# Side-chain edits in a nanobody designed against the right origin-binding protein

The target is the right origin-binding protein of Enterobacterales, or possibly one domain of it: MTNEDIFFIEELIEWVEIHLETRPNLDEVARISGYSKWHLQRKFKRITGIQLATYIRSRILTRAAVALRITHRSIIDISDELGFDSQQTFTRMFKQRFWHHAESLPFHG

The starting nanobody, numbered sequentially along its chain, is: QVQLVESGGGSVQAGGSLRLSCAASGNVSIIKLMGWFRQGPGKEREGVASIYTRDGRTYYTDSVKGRFTISQDNAKNTIYLQMNSLKPEDTAMYFCAGKTLVGGNRLNPNTFDYWGRGTQVTVSS

The predicted pose of the binder on its target:
């Protein structure tokens, strides 16, 4: 593990935050970074302990949770903004990530 | 987002020099690597040189090493390409490009996110 690897992972995390609304996938991150998908995921996991795809999904869902608590926006609007194909897919992934908090989240802020 | 504007292209005799400039504007803090690319007649776009905006490390394709120098002025959000000892094969449209995440390929055009319109460099024998 090198300083350049740590620096890259820090920049990747920043990049993900800036681009969350486009719902970046592993293919796009690999293309942008210049690493293969396998190398990218291995490097990310070695440094952070988490698979990159899992990290990105968690960040998208966390932003959705914050938006639901502090805005008047509907689940459908937030799901569409974050690029989910359906509200059902979003709701299932959201419950899976935030099971113990799902009933306490407001649908408006 | 980010806009890139090249200048400094033109015509010059073989052995001469030109200096290209590329000014970046907009949300420039997201650009982590800037570079110069070129596309000659009937050829694919190729990387020429690139520079990390944070620490100034540079990369060059082999055919320009010792002749071209990339540099930056971060106060002006501008990079430069000093081209010396120019050859007819350097004739191309030169493009400025910016990259927001830098892993492997520092000179592969497919990994760059932002592009200028290009400036023509013509080297006559």
């Amino acid at each position: 593990m090198t300083n350049e690897d740590i620096f890259f992972i820090e920049e990747l995390i920043e990049w993900v935050e800036i681009h969350l609304e486009t719902r970046p996938n592993l293919d796009e991150v690999a293309r942008i970074s210049g690493y293969s998908k396998w190398h990218l995921q291995r490097k990310f996991k070695r440094i952070t302990g988490i698979q990159l795809a899992t990290y990105i999904r968690s960040r998208i869902l966390t932003r959705a949770a914050v938006a639901l608590r502090i805005t008047h926006r509907s689940i459908i609007d937030i799901s569409d903004e974050l690029g989910f194909d359906s509200q059902q897919t979003f709701t299932r992934m959201f419950k899976q990530r935030f099971w113990h908090h799902a009933e306490s989240l407001p649908f408006h802020g | 987002q980010v806009q890139l504007v090249e200048s400094g292209g033109g015509s010059v005799q073989a052995g001469g020099s030109l200096r290209l400039s590329c000014a970046a504007s907009g949300n420039v803090s997201i650009i982590k690597l800037m570079g110069w690319f070129r596309q000659g007649p009937g050829k694919e776009r190729e990387g020429v040189a690139s520079i990390y905006t944070r620490d100034g490390r540079t990369y060059y394709t082999d055919s320009v090493k010792g002749r071209f120098t990339i540099s930056q002025d971060n106060a002006k959000n501008t990079i430069y390409l000093q081209m010396n000892s120019l050859k007819p094969e350097d004739t191309a449209m030169y493009f400025c490009a910016g990259k927001t995440l830098v892993g492997g390929n520092r000179l592969n055009p497919n990994t760059f996110d932002y592009w200028g319109r290009g400036t023509q460099v013509t080297v006559s024998s």

All structures and changes in binding described here are computational predictions, with no measurement to confirm them.

## 1. N110D

With N110D in the nanobody's CDR3, computed binding stays about level. The asparagine hydrogen-bonds through its backbone to target R31, whereas the aspartate only grazes that residue. A negative charge might seem well suited to a nearby arginine, but no salt bridge forms. The starting design remains the template, the best design so far and the basis for the next variant.

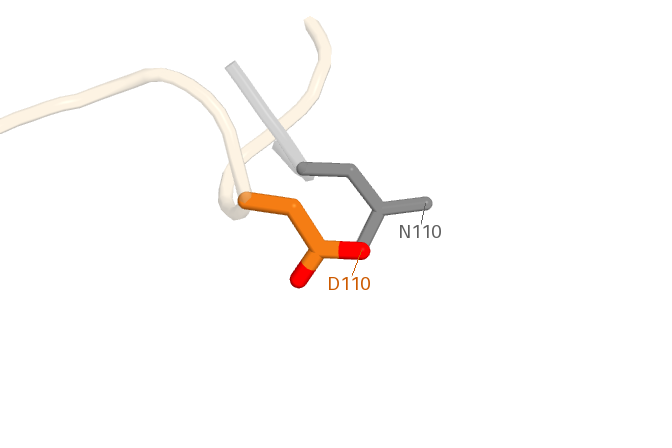
N110D, with no target residue near enough to draw; close-ups show the old side chain in gray, the new one in orange and target residues in blue. These views use one predicted model apiece and draw its polar contacts as dashes; the discussion ignores those that don't recur across predictions.

## 2. L101S and G104K

When CDR3 receives L101S and G104K, computed binding goes down. In the template, L101 lies against a largely hydrophobic patch formed by target F8, E11, L12, W15, I32 and S33, and G104 makes a main-chain hydrogen bond with S33. The variant cannot be placed reliably on the target. A small, polar serine would probably leave the patch uncovered, although the two edits are not separated here. Neither is kept.

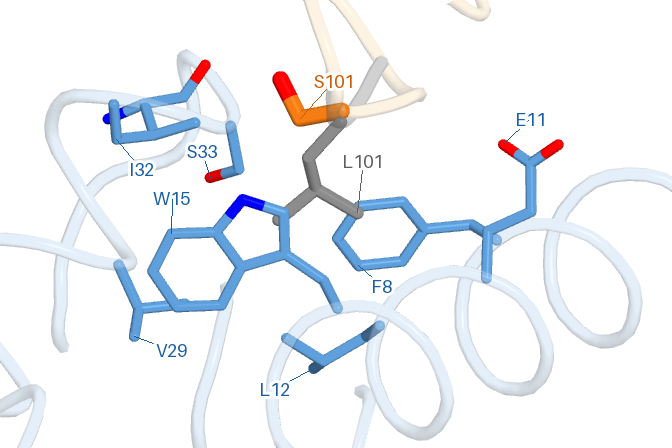
L101S, overlaid on the template's pose, with target F8, E11, L12, W15, V29, I32 and S33.

## 3. G104S and N110D

Pairing G104S with N110D makes computed binding go up. S104 retains the main-chain bond to target S33 and adds a hydrogen bond to the backbone of G34, while D110 keeps the backbone bond to R31.

Elsewhere, binder R54 gains a salt bridge with target E11, N105 a main-chain bond with S33, and T111 contact with I32. Binder L101 and G103 let go of S33, and R106 loses its salt bridge with E4. Since N110D alone was neutral, the serine is the likelier contributor, though it is not tested by itself. This variant becomes the template.

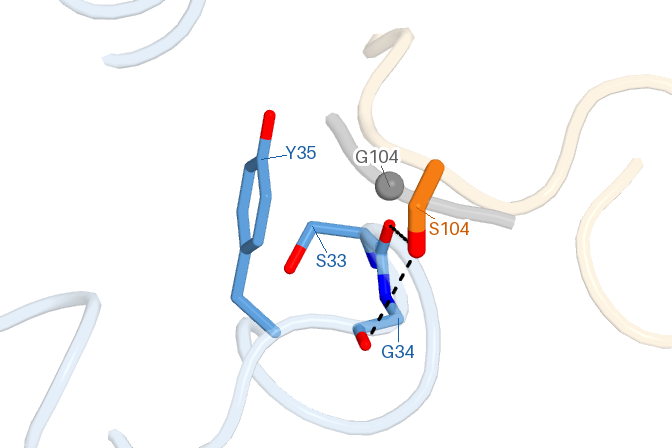
G104S beside target S33, G34 and Y35.

## 4. L101F and N105H

Computed binding goes down sharply with L101F and N105H. The leucine occupied the target's hydrophobic patch, and the asparagine rested against target S33 and G34, bonding to the S33 backbone. No dependable model of the new complex emerges. Both edits bring rigid rings into close-fitting positions, so either could be responsible, and both are discarded.

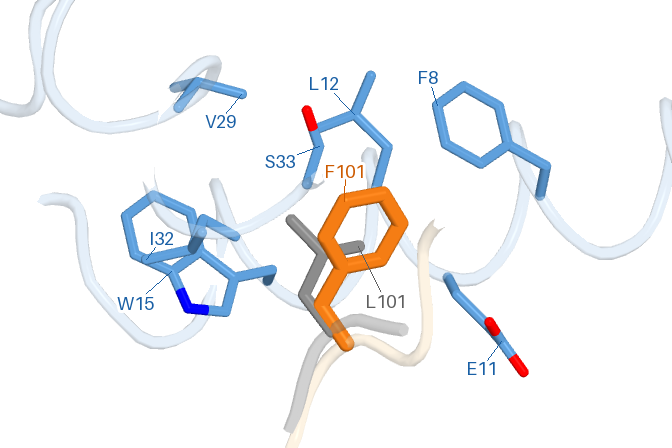
L101F among target F8, E11, L12, W15, V29, I32 and S33.

## 5. R106Y

R106Y, also in CDR3, leaves computed binding essentially unchanged. Neither the arginine in this template nor the tyrosine touches the target consistently, which probably explains the tolerance. Nearby contacts are traded: binder L101 and G103 return to target S33, N105 shifts its hydrogen bond from S33 to G34, and T111 leaves I32. The template keeps R106.

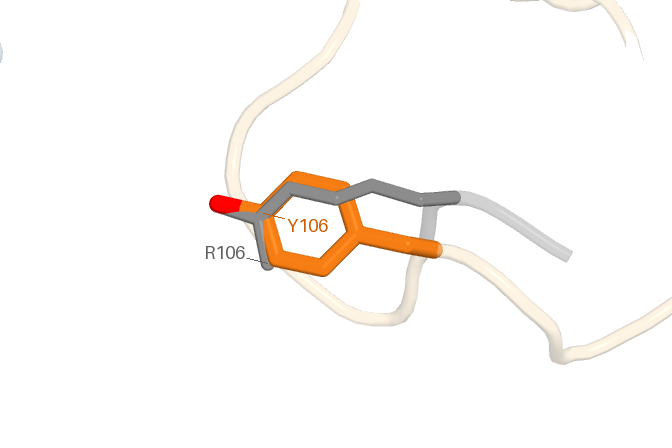
R106Y, with no target residue near enough to draw.

## 6. T100S and L101R

The adjacent edits T100S and L101R send computed binding down steeply. T100 had hydrogen-bonded to target W15, beside the patch covered by L101, and the variant has no trustworthy pose. Serine preserves a hydroxyl, whereas arginine brings a long, charged side chain to a mostly nonpolar surface. The arginine is therefore the stronger suspect, on chemical grounds alone. The template stands.

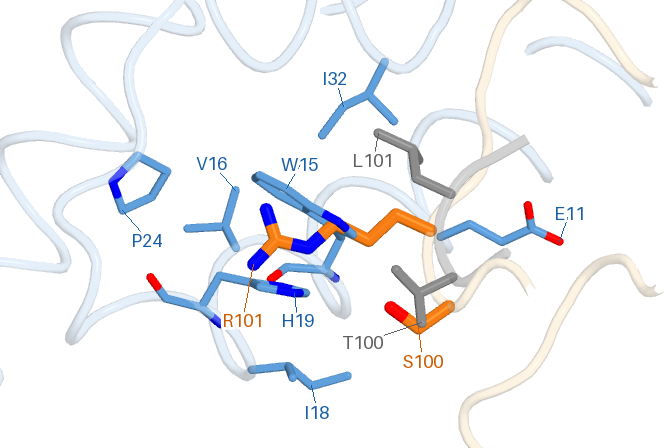
L101R and T100S, overlaid on the template's pose, with target residues including E11, W15, H19 and I32.

## 7. T100N and D110Y

With T100N and D110Y, computed binding again goes down by a large margin. The original residues supplied a hydrogen bond to target W15 and a backbone bond to target R31. Asparagine can also hydrogen-bond, but its reach and geometry differ from threonine's, and tyrosine adds considerable bulk. The new complex is too uncertain to show which matters, and neither edit is retained.

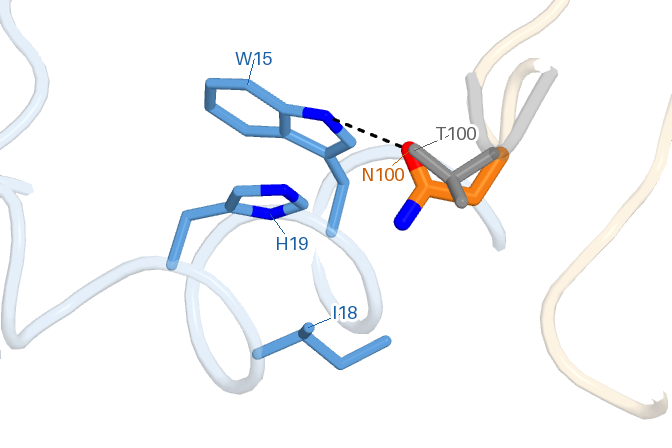
T100N near target W15, I18 and H19.

## 8. N105L

N105L alone makes computed binding go down markedly. The asparagine sat against target S33 and G34, where a helix gives way to a loop, and the leucine variant finds no reliable placement. The two side chains are similar in size, so bulk is an unlikely full explanation. Asparagine's polarity, or its tolerance of unusual backbone angles, may be what this stretch of CDR3 needs. N105 stays.

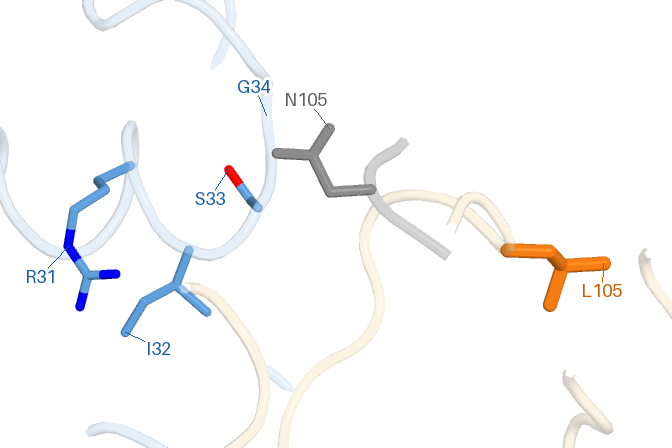
N105L, overlaid on the template's pose, with target R31, I32, S33 and G34.

## 9. V102S and D110F

Computed binding goes up when V102S is combined with D110F. The valine only brushed target F8 and E11, whereas the serine hydrogen-bonds to E11 through both its backbone and its side chain. F110 preserves the backbone bond to target R31 and also lies against that residue.

Binder D113 gains a salt bridge with R31 and L101 regains S33, while the bridge from R54 to E11 and the main-chain bond from N105 to S33 disappear. A hydroxyl suits a carboxylate, and an aromatic ring suits an arginine, so either edit may contribute. Both enter the template.

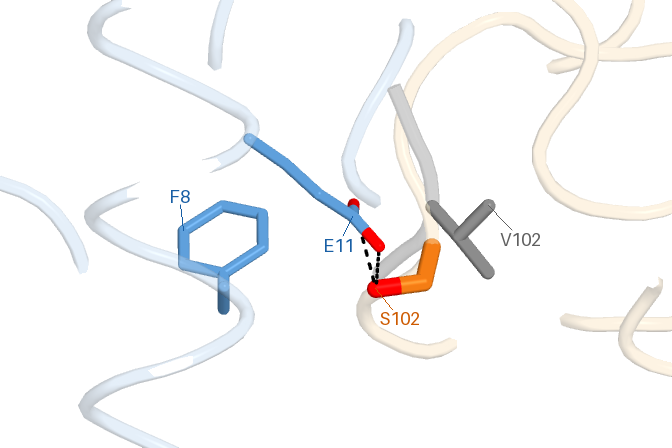
V102S beside target F8 and E11.

## 10. L101F

L101F, now on its own, drives computed binding down sharply. The leucine contacted target F8, E11, L12, W15, I32 and S33, and with phenylalanine the complex cannot be modelled with confidence. Hydrophobicity alone is evidently insufficient: the site seems to suit leucine's branched shape better than a broad, flat ring. This edit could by itself account for the outcome of variant 4. The leucine is retained.

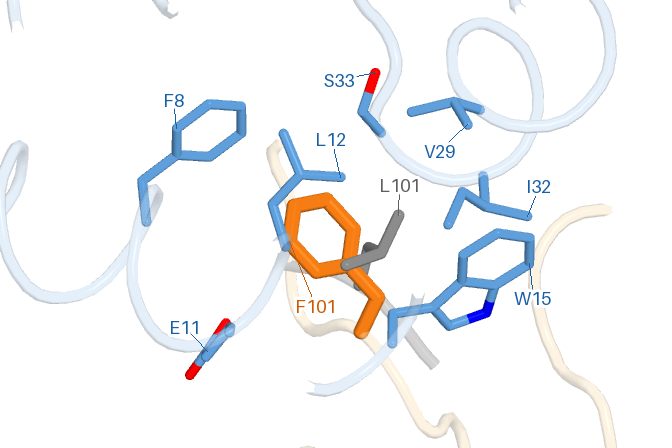
L101F with target F8, E11, L12, W15, V29, I32 and S33.

## 11. K99R

With the CDR3 edit K99R, computed binding goes up substantially. The lysine hydrogen-bonded to the backbone of target I32. The arginine bonds to the backbones of both I32 and S33, and also rests against I32. Its guanidinium group can donate hydrogen bonds over a wider span, which plausibly suits the carbonyls exposed at the end of this helix.

The gain comes despite the loss of binder K32's salt bridge with target E14, S104's bond to G34 and T111's contact with I32. R99 is carried forward in the new template.

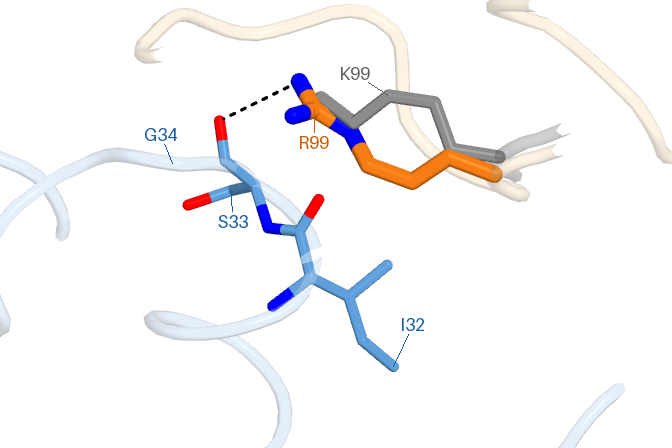
K99R beside target I32, S33 and G34.

## 12. S104K

S104K makes no appreciable difference to computed binding. Serine and lysine both form the main-chain bond with target S33 and lie against Y35, so the position appears to work mainly through its backbone in this template. That tolerance also points to L101S as the likelier problem in variant 2. The template keeps S104.

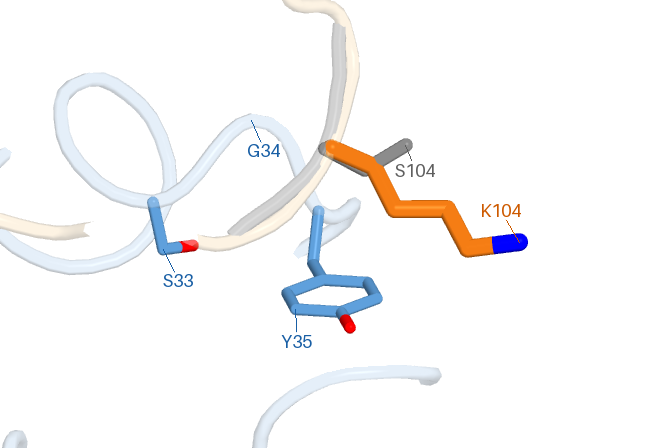
S104K beside target S33, G34 and Y35.

## 13. K32P and R54L

Computed binding goes down with K32P in CDR1 and R54L in CDR2. Proline still touches target E11, and leucine still touches target F7, but the salt bridge that R54 makes with E4 in this template is gone. Both edits remove positive charge facing an acidic helix, and proline may also constrain CDR1. Their shares cannot be separated, and neither is adopted.

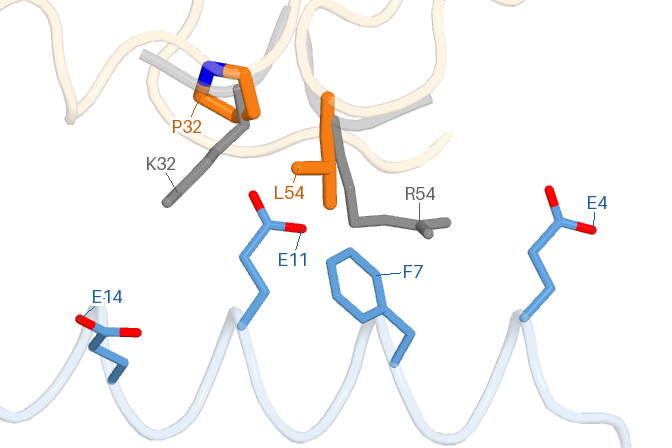
R54L and K32P with target E4, F7, E11 and E14.

## 14. D55N and R99Y

D55N in CDR2, together with R99Y, takes computed binding down a long way. D55 lay close to the like charge of target E4, so neutralizing it is chemically reasonable. Tyrosine, however, is unlikely to reproduce the bonds from R99 to the backbones of target I32 and S33. The variant lacks a credible pose, probably because of that loss, and any benefit of D55N remains unknown. Both edits are dropped.

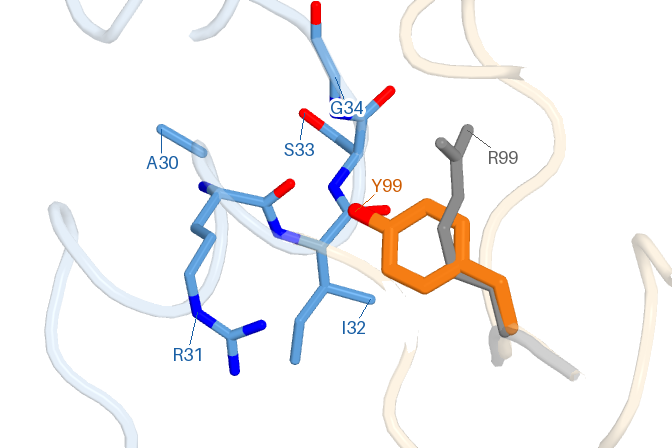
R99Y, overlaid on the template's pose, with target A30, R31, I32, S33 and G34.

## 15. K32H

The single edit K32H makes computed binding go down. Histidine maintains the contact with target E11, but it is shorter than lysine and mostly uncharged, which may suit this acidic surface less well. The hold on target W15 also changes: binder T100 touches it without hydrogen-bonding, and L101 no longer reaches it. Either effect could contribute, and the lysine stays.

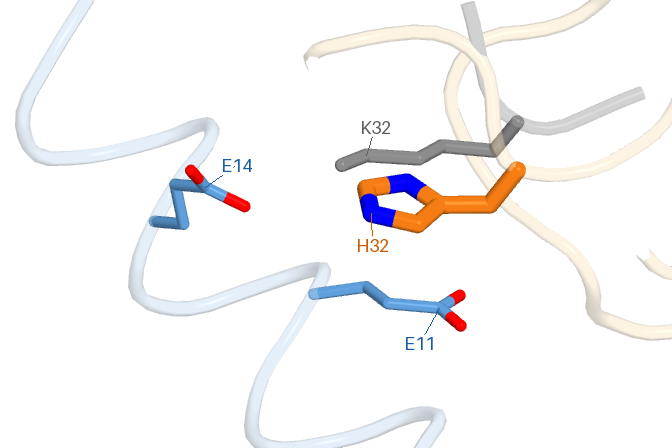
K32H near target E11 and E14.

## 16. R54Q and T100L

R54Q and T100L together bring computed binding down heavily. Glutamine stays against target F7 but gives up the salt bridge with E4. Leucine contacts target W15 and I32 but cannot make threonine's hydrogen bond to W15. The added nonpolar contact apparently fails to compensate for these polar interactions, although neither edit is isolated. The template is unchanged.

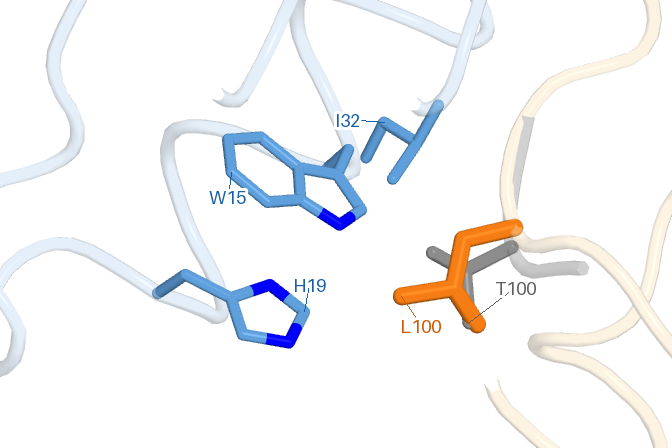
T100L beside target W15, H19 and I32.

## 17. K32D and N105Y

For K32D with N105Y, computed binding goes down sharply. The lysine lay against target E11 and the asparagine against target G34, and the variant's placement is unreliable. Aspartate would put a negative charge near E11 and E14, while tyrosine alters a position that already proved sensitive to leucine. Both are plausible liabilities, and neither is kept.

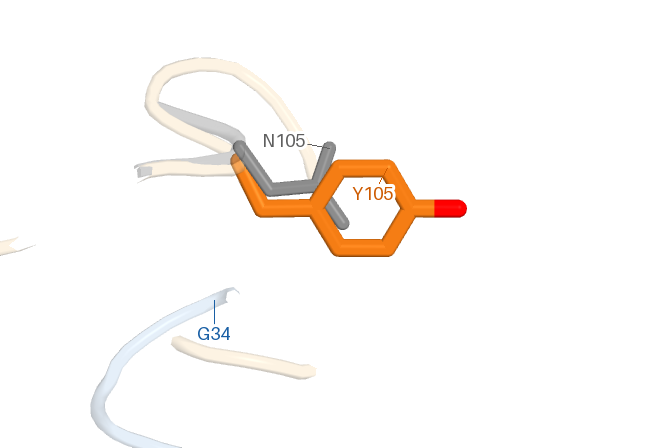
N105Y, overlaid on the template's pose, with target G34.

## 18. D113Q

Computed binding holds roughly steady with D113Q in CDR3. The aspartate formed a salt bridge with target R31 but also sat near the like charge of E28. Glutamine has neither interaction and touches target I32 instead. The lost attraction may be offset by the relieved repulsion and the new contact. The template retains D113.

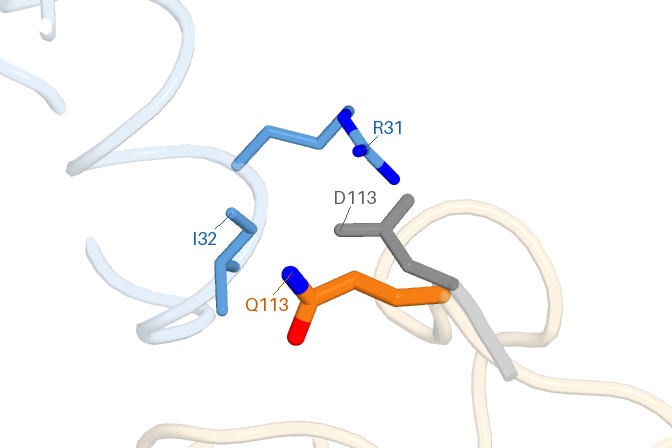
D113Q beside target R31 and I32.

## 19. L101M and N105Y

With L101M and N105Y, computed binding goes down strongly. Methionine covers most of leucine's patch, missing only target E11. Tyrosine loses the asparagine's contact with target G34 and finds no lasting partner, while binder S104 comes to touch G34. These modest contact changes do not fully explain so large a drop, though both positions have been sensitive before. Neither edit is carried forward.

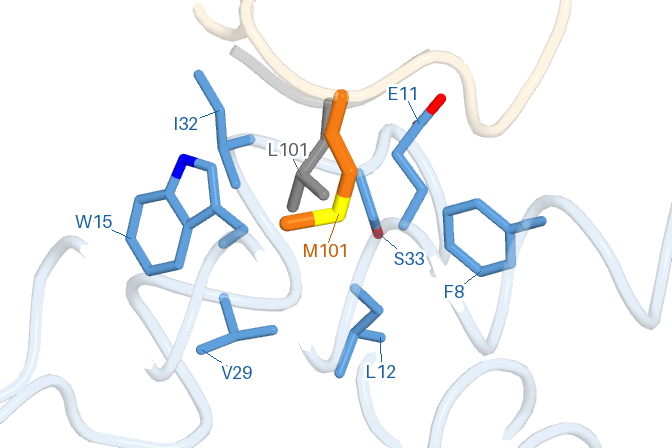
L101M among target F8, E11, L12, W15, V29, I32 and S33.

## What the predictions favor

The best design overall is variant 11, which differs from the start by K99R, V102S, G104S and N110F. Its computed binding is far above that of the starting nanobody, and its interface is modelled with confidence.

Its sequence is: QVQLVESGGGSVQAGGSLRLSCAASGNVSIIKLMGWFRQGPGKEREGVASIYTRDGRTYYTDSVKGRFTISQDNAKNTIYLQMNSLKPEDTAMYFCAGRTLSGSNRLNPFTFDYWGRGTQVTVSS

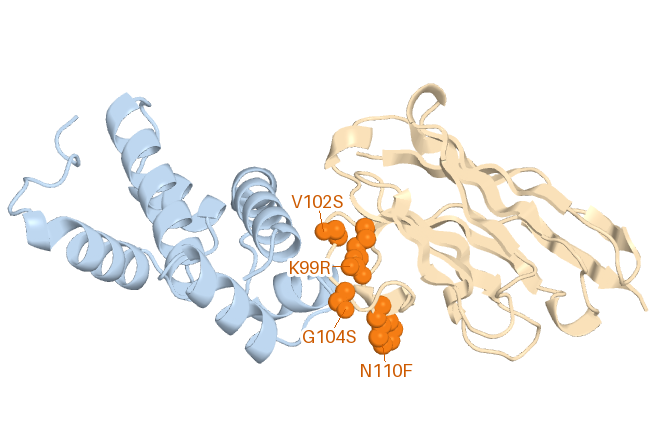
The final complex, with the target in pale blue, the binder in pale orange and the side chains that differ from the start as orange spheres.

The predictions favor a CDR3 centered on leucine at position 101, covering the target patch around F8, L12, W15 and I32. Arginine at binder position 99, bonding to the backbones of target I32 and S33, gives the clearest gain from a single edit. Small hydroxyl-bearing residues flank the leucine, with T100 bonding to target W15 and S102 to target E11, although neither is tested in isolation. Asparagine is preferred at position 105, beside target G34.

Binder positions 104 and 110 bond through their backbones to target S33 and R31, and each accepts several side chains, with serine and phenylalanine in the best design. Positions 106 and 113 tolerate the substitutions tried. From CDR1 and CDR2, the positive side chains of K32, R54 and R57 face the acidic helix carrying target E4 and E11.

The models argue against a ring at binder position 101, against replacing N105 with leucine or an aromatic residue, and against removing the positive charge that faces the acidic helix. On the weaker evidence of paired edits, they also disfavor polar or charged residues at position 101 and the replacement of T100 or R99.